The surface at issue was a patch of β-strands, flanked by helices and short loops, on the Nudix hydrolase domain of mouse NUDT22, a uridine diphosphate glucose pyrophosphatase. We followed a ranked series of variants of a 121-residue nanobody against this target. Every structure and outcome here was computed, and none was tested at the bench.

The target sequence: ADPLGVGAALVTADDFLVFLRRSQQVAEAPGLVDVPGGHPEPQALCSGGIPRHKDLPGLLVVRELFSSVLQEICDEVNLPLHTLSQPLLLGIACNETSAGRASAEFYVQCSLTSEEVRSYYLSGGPEAHESTGIIFVETQRVQRLQETEMWAQLCPSAKGAILLYNRH

The starting nanobody: EVKLVESGGGLVQPGGSLRLSCAASGRTSLIIIMGWYRQTPGKQRDLVAGITRDGSTEYGDSVKGRFTISRDNTKNTVYLQMNSLKPEDTAVYYCAAIFPIEEGIYEFGYWGQGTQVTVSS

Predicted complex (target, then binder):
């Protein structure tokens, strides 16, 4: 089975959602627009060893997904962990254009403004992130993002995250 | 993809001048606004100057009258002429470009590694 991805509707203190431009050099969805996220590493799900509570694998998987999405935000957007809220699971989005791949989509609030987030992202330089650009969209405008030119540029997981965000 | 290459930073005395350059390469026809931002330690990057493709300019309050931004569209290069430099102008100066996705939604592309400007007292 394909690994479950994670993604986040990341909202800044001044009410913008954060999007990232995927590199033209990647194999999947080159040049499309995504939300912060990724695919959890298997080692992270096992915490570097065999868990003693083997009869709670579902709980451990869910907890690892929550910490994994925060880690992906920190790694890719270069934000301090303390600026991020605990994630709220919005749901699972299935990518109909990929061989049945799914992503857990979360809501995360950031205590930084969009200008501050941009500054952190850019201060790490181009080698600090795989994405090639950062985009901010007012949350009010996200409600009707399907009606915009940007919608056609969103990769499937980002579309799923937005649809889930809009109905929460 | 667009690349931005900055040059022209250095050490100068108060009252001195420097000229920064930023050359853009790649798919530059999408760039509407280019500009300069600066960052002092522990602070966010502040707008220093911006210029649109048609030549309209905007300046941060602390640099109005002292700094001049210009662009050469044939070379896809913007310049920042910095005159009457003060110790508080000491910062890393970054060139940036803004790409439109649609009206009201803009993508911020790569910024360079920055160029250090130091105004010694």
């Amino acid at each position: 089975a394909d690994p479950l991805g994670v993604g986040a509707a990341l909202v800044t203190a001044d009410d913008f959602l954060v999007f990232l431009r995927r590199s033209q050099q990647v194999a999947e969805a080159p040049g499309l627009v995504d939300v912060p996220g990724g695919h959890p590493e298997p080692q992270a799900l096992c915490s570097g060893g065999i868990p003693r509570h083997k009869d709670l694998p579902g709980l451990l998987v869910v907890r690892e997904l929550f910490s994994s999405v925060l880690q992906e935000i920190c790694d890719e957007v270069n934000l301090p962990l303390h600026t991020l809220s605990q994630p709220l699971l919005l749901g699972i989005a299935c990518n109909e254009t990929s061989a049945g791949r799914a992503s857990a989509e979360f809501y995360v609030q950031c205590s930084l403004t969009s200008e501050e987030v941009r500054s952190y992202y850019l201060s790490g330089g181009p080698e600090a992130h795989e994405s090639t650009g950062i985009i901010f969209v007012e949350t009010q405008r996200v409600q009707r993002l399907q009606e915009t030119e940007m919608w056609a540029q969103l990769c499937p997981s980002a579309k799923g995250a937005i649809l889930l965000y809009n109905r929460h | 993809e667009v690349k931005l290459v900055e040059s022209g930073g250095g050490l100068v005395q108060p009252g001195g001048s420097l000229r920064l350059s930023c050359a853009a390469s790649g798919r530059t026809s999408l760039i509407i606004i280019m500009g300069w931002y600066r960052q002092t330690p522990g602070k966010q990057r502040d707008l220093v100057a911006g210029i649109t493709r048609d030549g309209s300019t905007e300046y941060g309050d602390s640099v109005k009258g002292r700094f001049t931004i210009s662009r050469d569209n044939t070379k896809n290069t913007v310049y920042l002429q910095m005159n009457s430099l003060k110790p508080e102008d000491t910062a890393v100066y970054y060139c940036a470009a803004i790409f439109p996705i649609e009206e009201g939604i803009y993508e911020f592309g790569y910024w360079g590694q920055g160029t250090q400007v130091t105004v010694s007292s």

Residues were numbered sequentially along each chain, without an antibody numbering scheme. Each mutant was built from, and compared with, the best design so far, which we called the reference. The first reference was the starting nanobody, which had no reliable predicted position on the target.

## Mutant 1: the end of CDR3

With E107Q+F108Y+G109W+Y110V, the modelled interface probably deteriorated. These mutations removed a charge from the binder's CDR3 and rearranged its aromatic bulk, putting a tryptophan where a flexible glycine had been. Neither design was placed with confidence, so no contact could explain the difference.

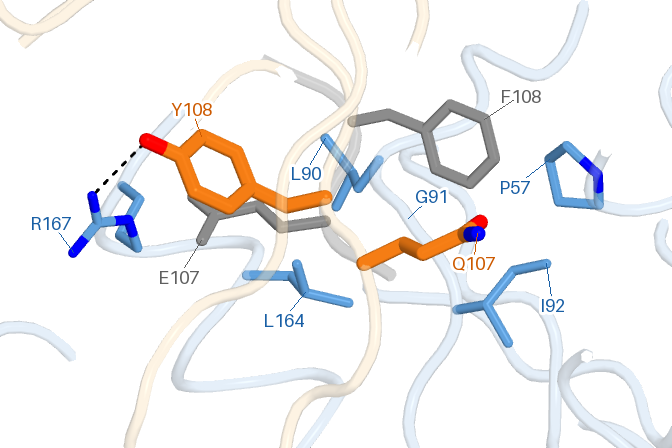
E107Q+F108Y, with the old binder laid onto the new pose, old side chains in gray, new ones in orange, and target residues including L90, I92 and L164 in blue. Throughout, dashed lines are the polar contacts of just the one model drawn; the description keeps to bonds found in a majority of the models.

## Mutant 2: all three loops

The modelled interface deteriorated with I31L+E58N+E102G. The binder traded one aliphatic side chain for another in CDR1 and lost an acid from each of CDR2 and CDR3. Shedding negative charge in this way did not settle it onto the target.

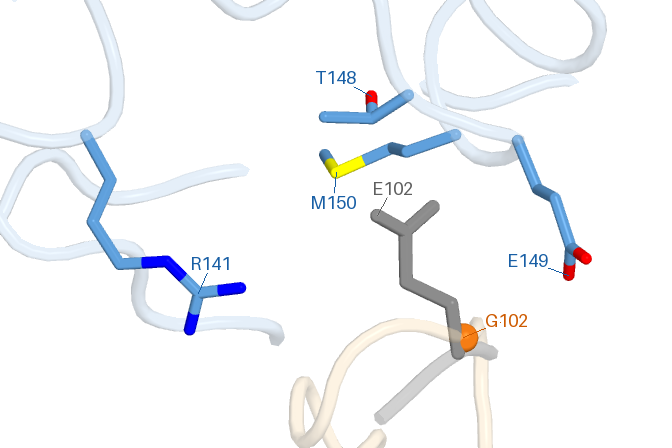
E102G, shown with target R141, E149 and M150.

## Mutant 3: tryptophans in CDR3

E102Q+I105W+E107W made the modelled interface deteriorate. Tryptophan can bury a broad surface when a matching hollow is available, but the bulkier, less acidic CDR3 still found no dependable place to sit.

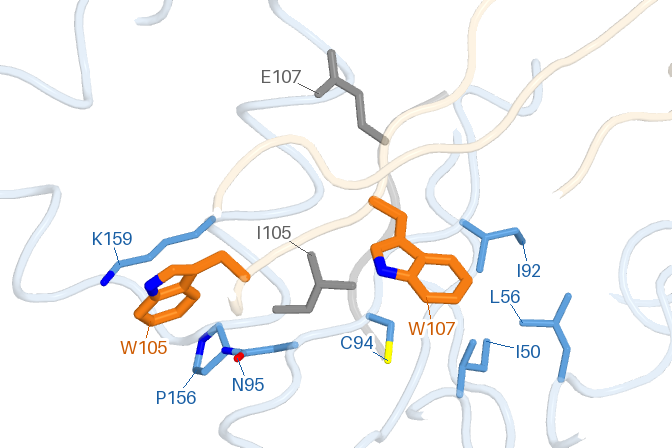
E107W+I105W, overlaid in the new pose with target I92, C94 and P156.

## Mutant 4: moving an aromatic ring

Next came I101F+Y110N, and the modelled interface deteriorated. CDR3 gained a ring near its beginning and exchanged one for a small amide at its end. With the placement uncertain before and after, the cause stayed unknown.

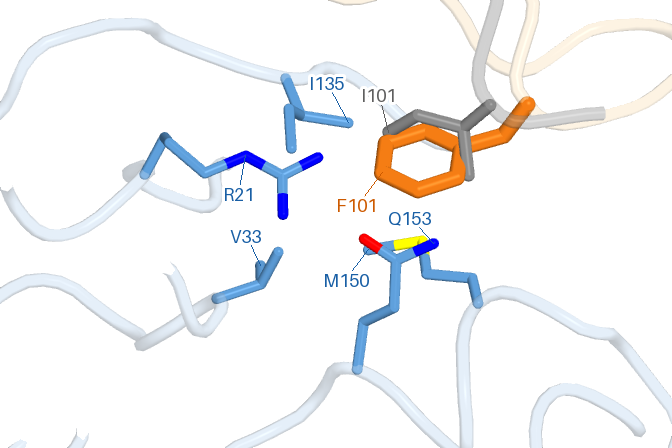
I101F, shown with target R21, I135 and M150.

## Mutant 5: the middle of CDR3

Under I101E+E103W+I105Q, the modelled interface deteriorated. Two binder isoleucines became polar and the glutamate between them became aromatic, roughly inverting the pattern of greasy and polar side chains. No convincing docking emerged.

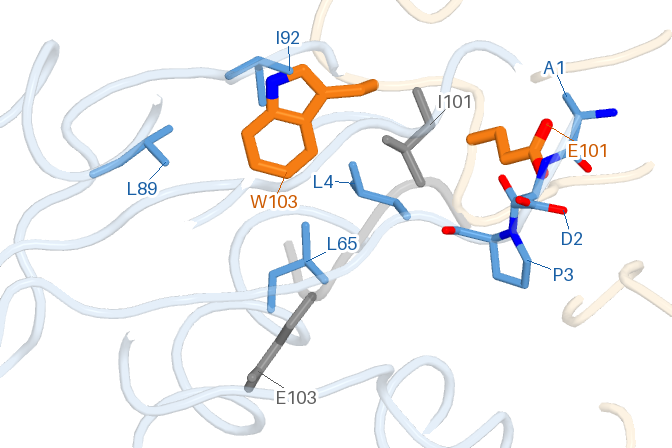
E103W+I101E, overlaid in the new pose with target L4, L65 and L89.

## Mutant 6: polarity and charge

The combination L30G+I32N+E58D+E102R caused the modelled interface to deteriorate. It stripped hydrophobic side chains from CDR1, shortened an acid in CDR2 and reversed a charge in CDR3. There were no trustworthy contacts from which to tell which change mattered.

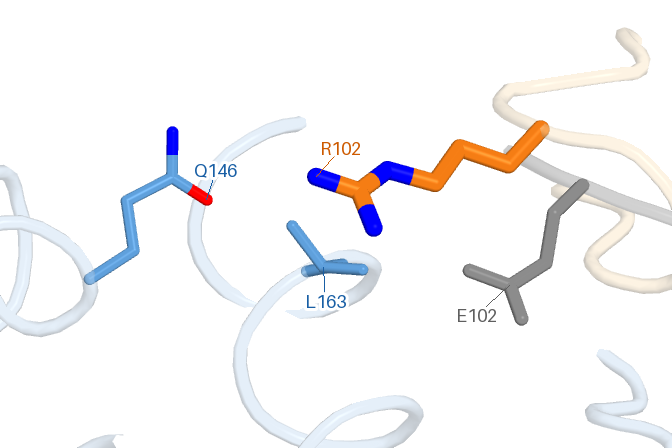
E102R, overlaid in the new pose with target Q146 and L163.

## Mutant 7: a hydrophobic run

When CDR3 received Y106F+E107W+F108M+G109M, the modelled interface deteriorated. The stretch lost a hydroxyl and a carboxylate and became hydrophobic throughout. That extra greasy surface was not enough to define a binding orientation.

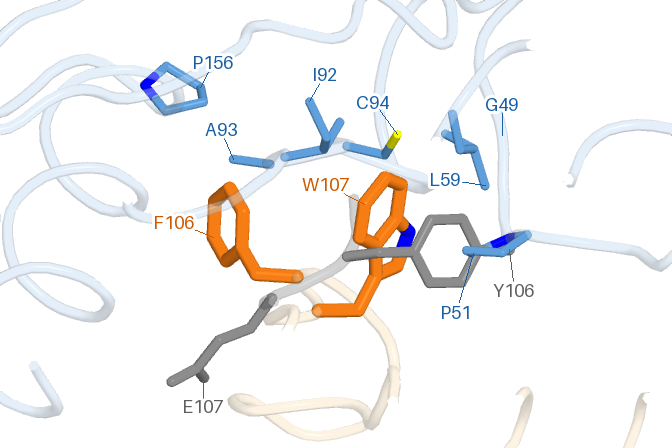
E107W+Y106F, overlaid in the new pose with target P51, L59 and I92.

## Mutant 8: CDR1 and a proline

The modelled interface deteriorated under I31L+I32N+I101P+E102Q. CDR1 became more polar, while CDR3 lost a charge and gained a proline beside its own P100, which would tend to restrict the backbone. The pose remained too uncertain to interpret.

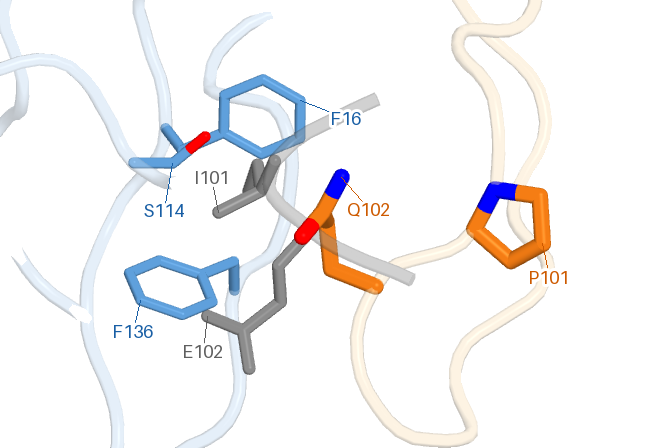
E102Q+I101P, overlaid in the new pose with target F16, S114 and F136.

## Mutant 9: small polar side chains

With I105N+Y110T, the modelled interface deteriorated. Smaller polar residues replaced an aliphatic and an aromatic side chain in CDR3, again without a credible pose to explain the result. The starting nanobody remained the reference.

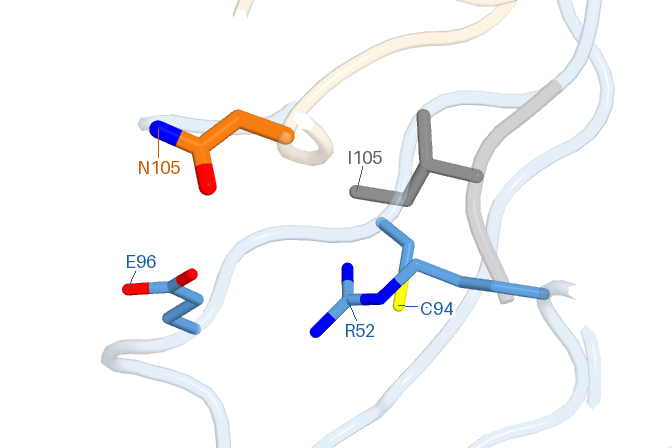
I105N, overlaid in the new pose with target R52, C94 and E96.

## Mutant 10: two isoleucines

With I33E+I98G, the modelled interface improved greatly. A binder that had lacked a dependable position now had one, in which its E33, in CDR1, formed a salt bridge with R118 on a target helix. A carboxylate complements arginine's positive charge, as isoleucine cannot.

The binder's G98, at the base of CDR3, made no lasting contact with the target. Removing a branched side chain there may have let the loop adopt a more suitable shape, but the mutations arrived together and this comparison could not divide the credit. Both were carried forward in the new reference.

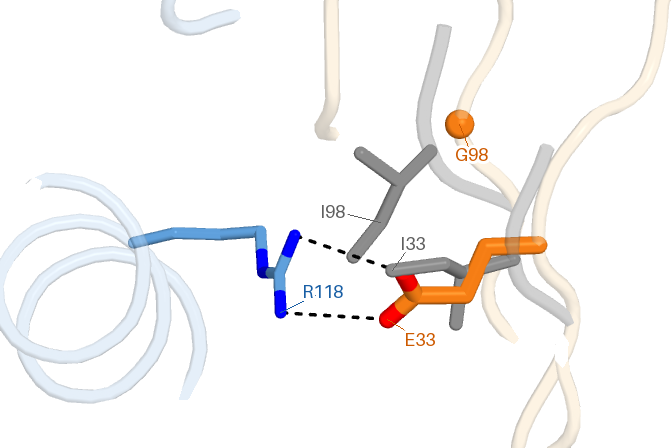
I33E+I98G, overlaid in the new pose with target R118.

## Mutant 11: positions 108 and 109

F108I+G109Y made the modelled interface deteriorate sharply. In the reference, the binder's F108 rested against target R118 and F136, and its backbone hydrogen-bonded to that of target I134. Its CDR3 neighbour G109 just grazed target L122, T132 and G133.

After mutation, the binder could no longer be placed reliably. A flat ring suits both an arginine and another aromatic, so isoleucine may have filled that space poorly, while tyrosine may have been too large for the glycine's spot. Either or both could have been responsible, and neither was kept.

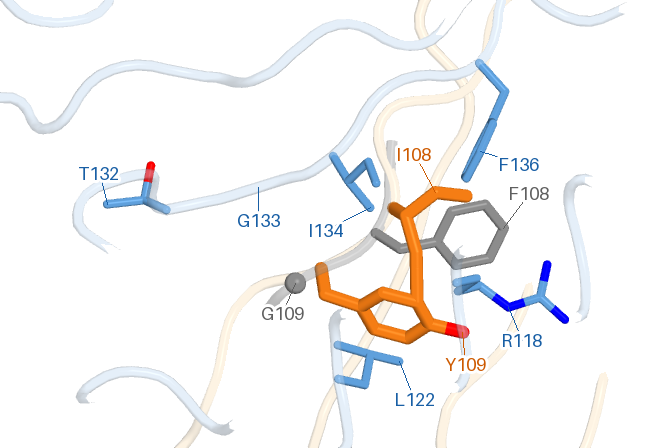
F108I+G109Y, shown with target R118, L122, I134 and F136.

## Mutant 12: positions 33, 101 and 102

The modelled interface deteriorated greatly with E33L+I101L+E102S. In the reference, binder E33 paired with target R118, and binder I101 lay against target I135. Binder E102 hydrogen-bonded to the backbone of target E149 and M150, although this pressed it close to the like charge of E149.

The mutant docked differently. Its L33 met target A99 and G100, its L101 met target L163 and L164, and its S102 also leaned on L163. These contacts apparently made a poor substitute for the earlier arrangement, and mutant 10 stayed the reference.

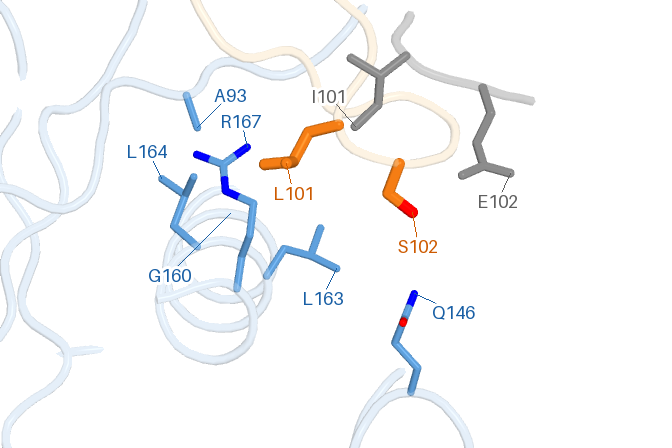
I101L+E102S, overlaid in the new pose with target residues including L163 and L164.

## Mutant 13: positions 33, 100 and 102

E33L+P100G+E102S improved the modelled interface. At binder position 33, the salt bridge gave way to a leucine that only brushed target R118. Binder S102 lost the glutamate's contacts with target E149 and M150, and position 100 had no persistent contact as either proline or glycine. Nearby, however, binder E103 came to rest against target R141.

Relief of the repulsion from target E149, a more flexible CDR3, or both may have outweighed the losses. Mutant 12 had shared E33L+E102S, so the fate of that pair evidently depended on the residues at binder positions 100 and 101. All three mutations passed into the new reference.

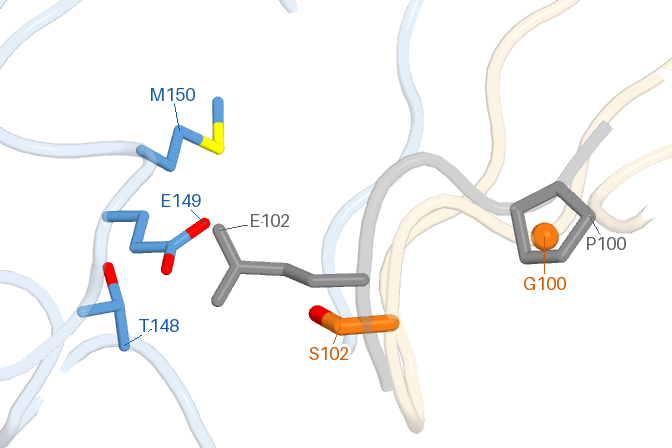
E102S+P100G, shown with target T148, E149 and M150.

## Mutant 14: positions 100 and 101

G100R+I101L left the modelled interface essentially unchanged. The binder's new arginine, like the glycine before it, found no regular partner on the target. Binder I101 had no stable contact in this reference, and leucine there only skimmed target R21. Both CDR3 positions seemed peripheral in this setting, and the mutations were not retained.

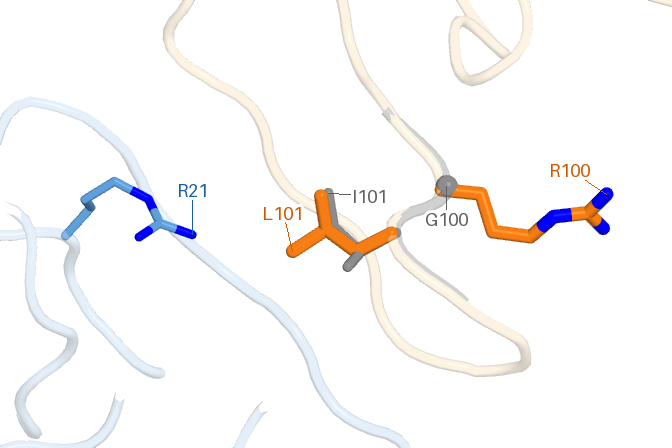
I101L+G100R, shown with target R21.

## Mutant 15: changes across the CDRs

With L33E+D54G+E58S+F99L, the modelled interface improved slightly. Glutamate at binder position 33 replaced the leucine's glancing contact with a restored salt bridge to target R118. Positions 54 and 58 in CDR2 and 99 in CDR3 had no sustained contact with the target before or after.

The salt bridge was the most visible explanation, although indirect effects of the other mutations could not be excluded. All four were kept.

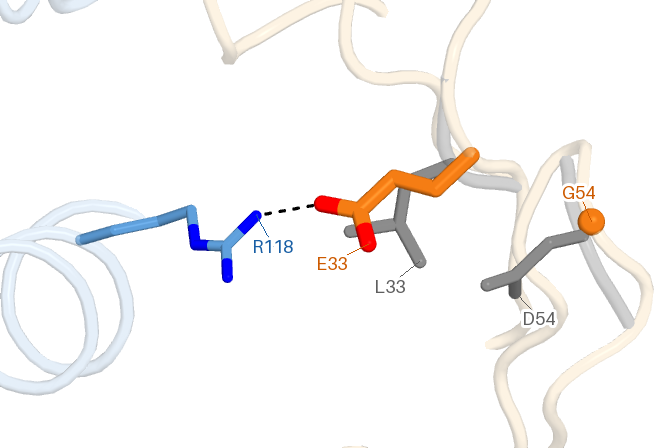
L33E+D54G, shown with target R118.

## What the predictions favored

Mutant 15 was the best design overall, with a modelled interface greatly improved over the start. Its net mutations were I33E+D54G+E58S+I98G+F99L+P100G+E102S.

The final sequence: EVKLVESGGGLVQPGGSLRLSCAASGRTSLIIEMGWYRQTPGKQRDLVAGITRGGSTSYGDSVKGRFTISRDNTKNTVYLQMNSLKPEDTAVYYCAAGLGISEGIYEFGYWGQGTQVTVSS

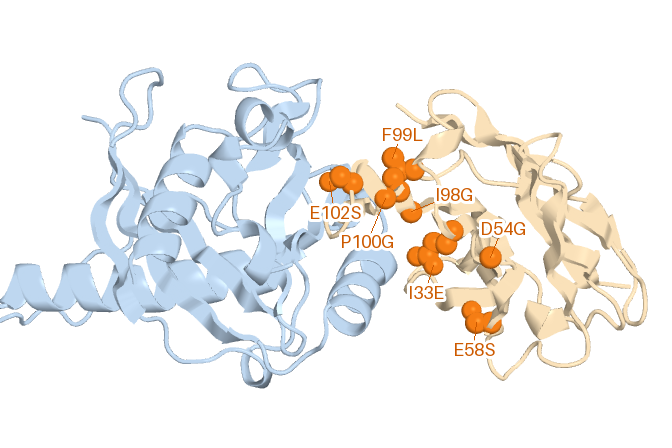
The whole final complex, with the target in pale blue, the binder in pale orange, and side chains that differ from the start as orange spheres.

The predictions favored a CDR3 that ran along a target strand, backbone to backbone. In the confidently modelled final complex, binder G104, Y106 and F108 hydrogen-bonded in this way to target E138, F136 and I134, respectively. Aliphatic and aromatic side chains reinforced the pairing: binder I105 sat against target V137 and M150, binder Y106 against target F16, and binder F108 against target R118 and F136.

Around that core, the predictions favored acids facing the target's arginines, with binder E33, E103 and E107 bridging to target R118, R141 and R21. The first of these bridges was dispensable in at least one setting. The nanobody framework covered the adjoining helix and loop, with its W111 on target L122 and P126 and its Q44 on target S123. Binder R45 lay along target S123, G125 and P126 and shared a backbone hydrogen bond with S123.

Most of these binder residues were present from the start, which suggested that the gains came largely from letting them engage. Every improved design had glycine at binder position 98, and the best also had glycine at 100 and serine at 102, though none was tested alone. The predictions argued against replacing the ring at 108 while adding bulk at 109, and more tentatively against an acid beside target E149. Adding large hydrophobic residues to an undocked loop did not help. They favored a CDR3 with small residues in its first part, hydrophobic side chains along the paired strand, and glutamates within reach of the target's arginines.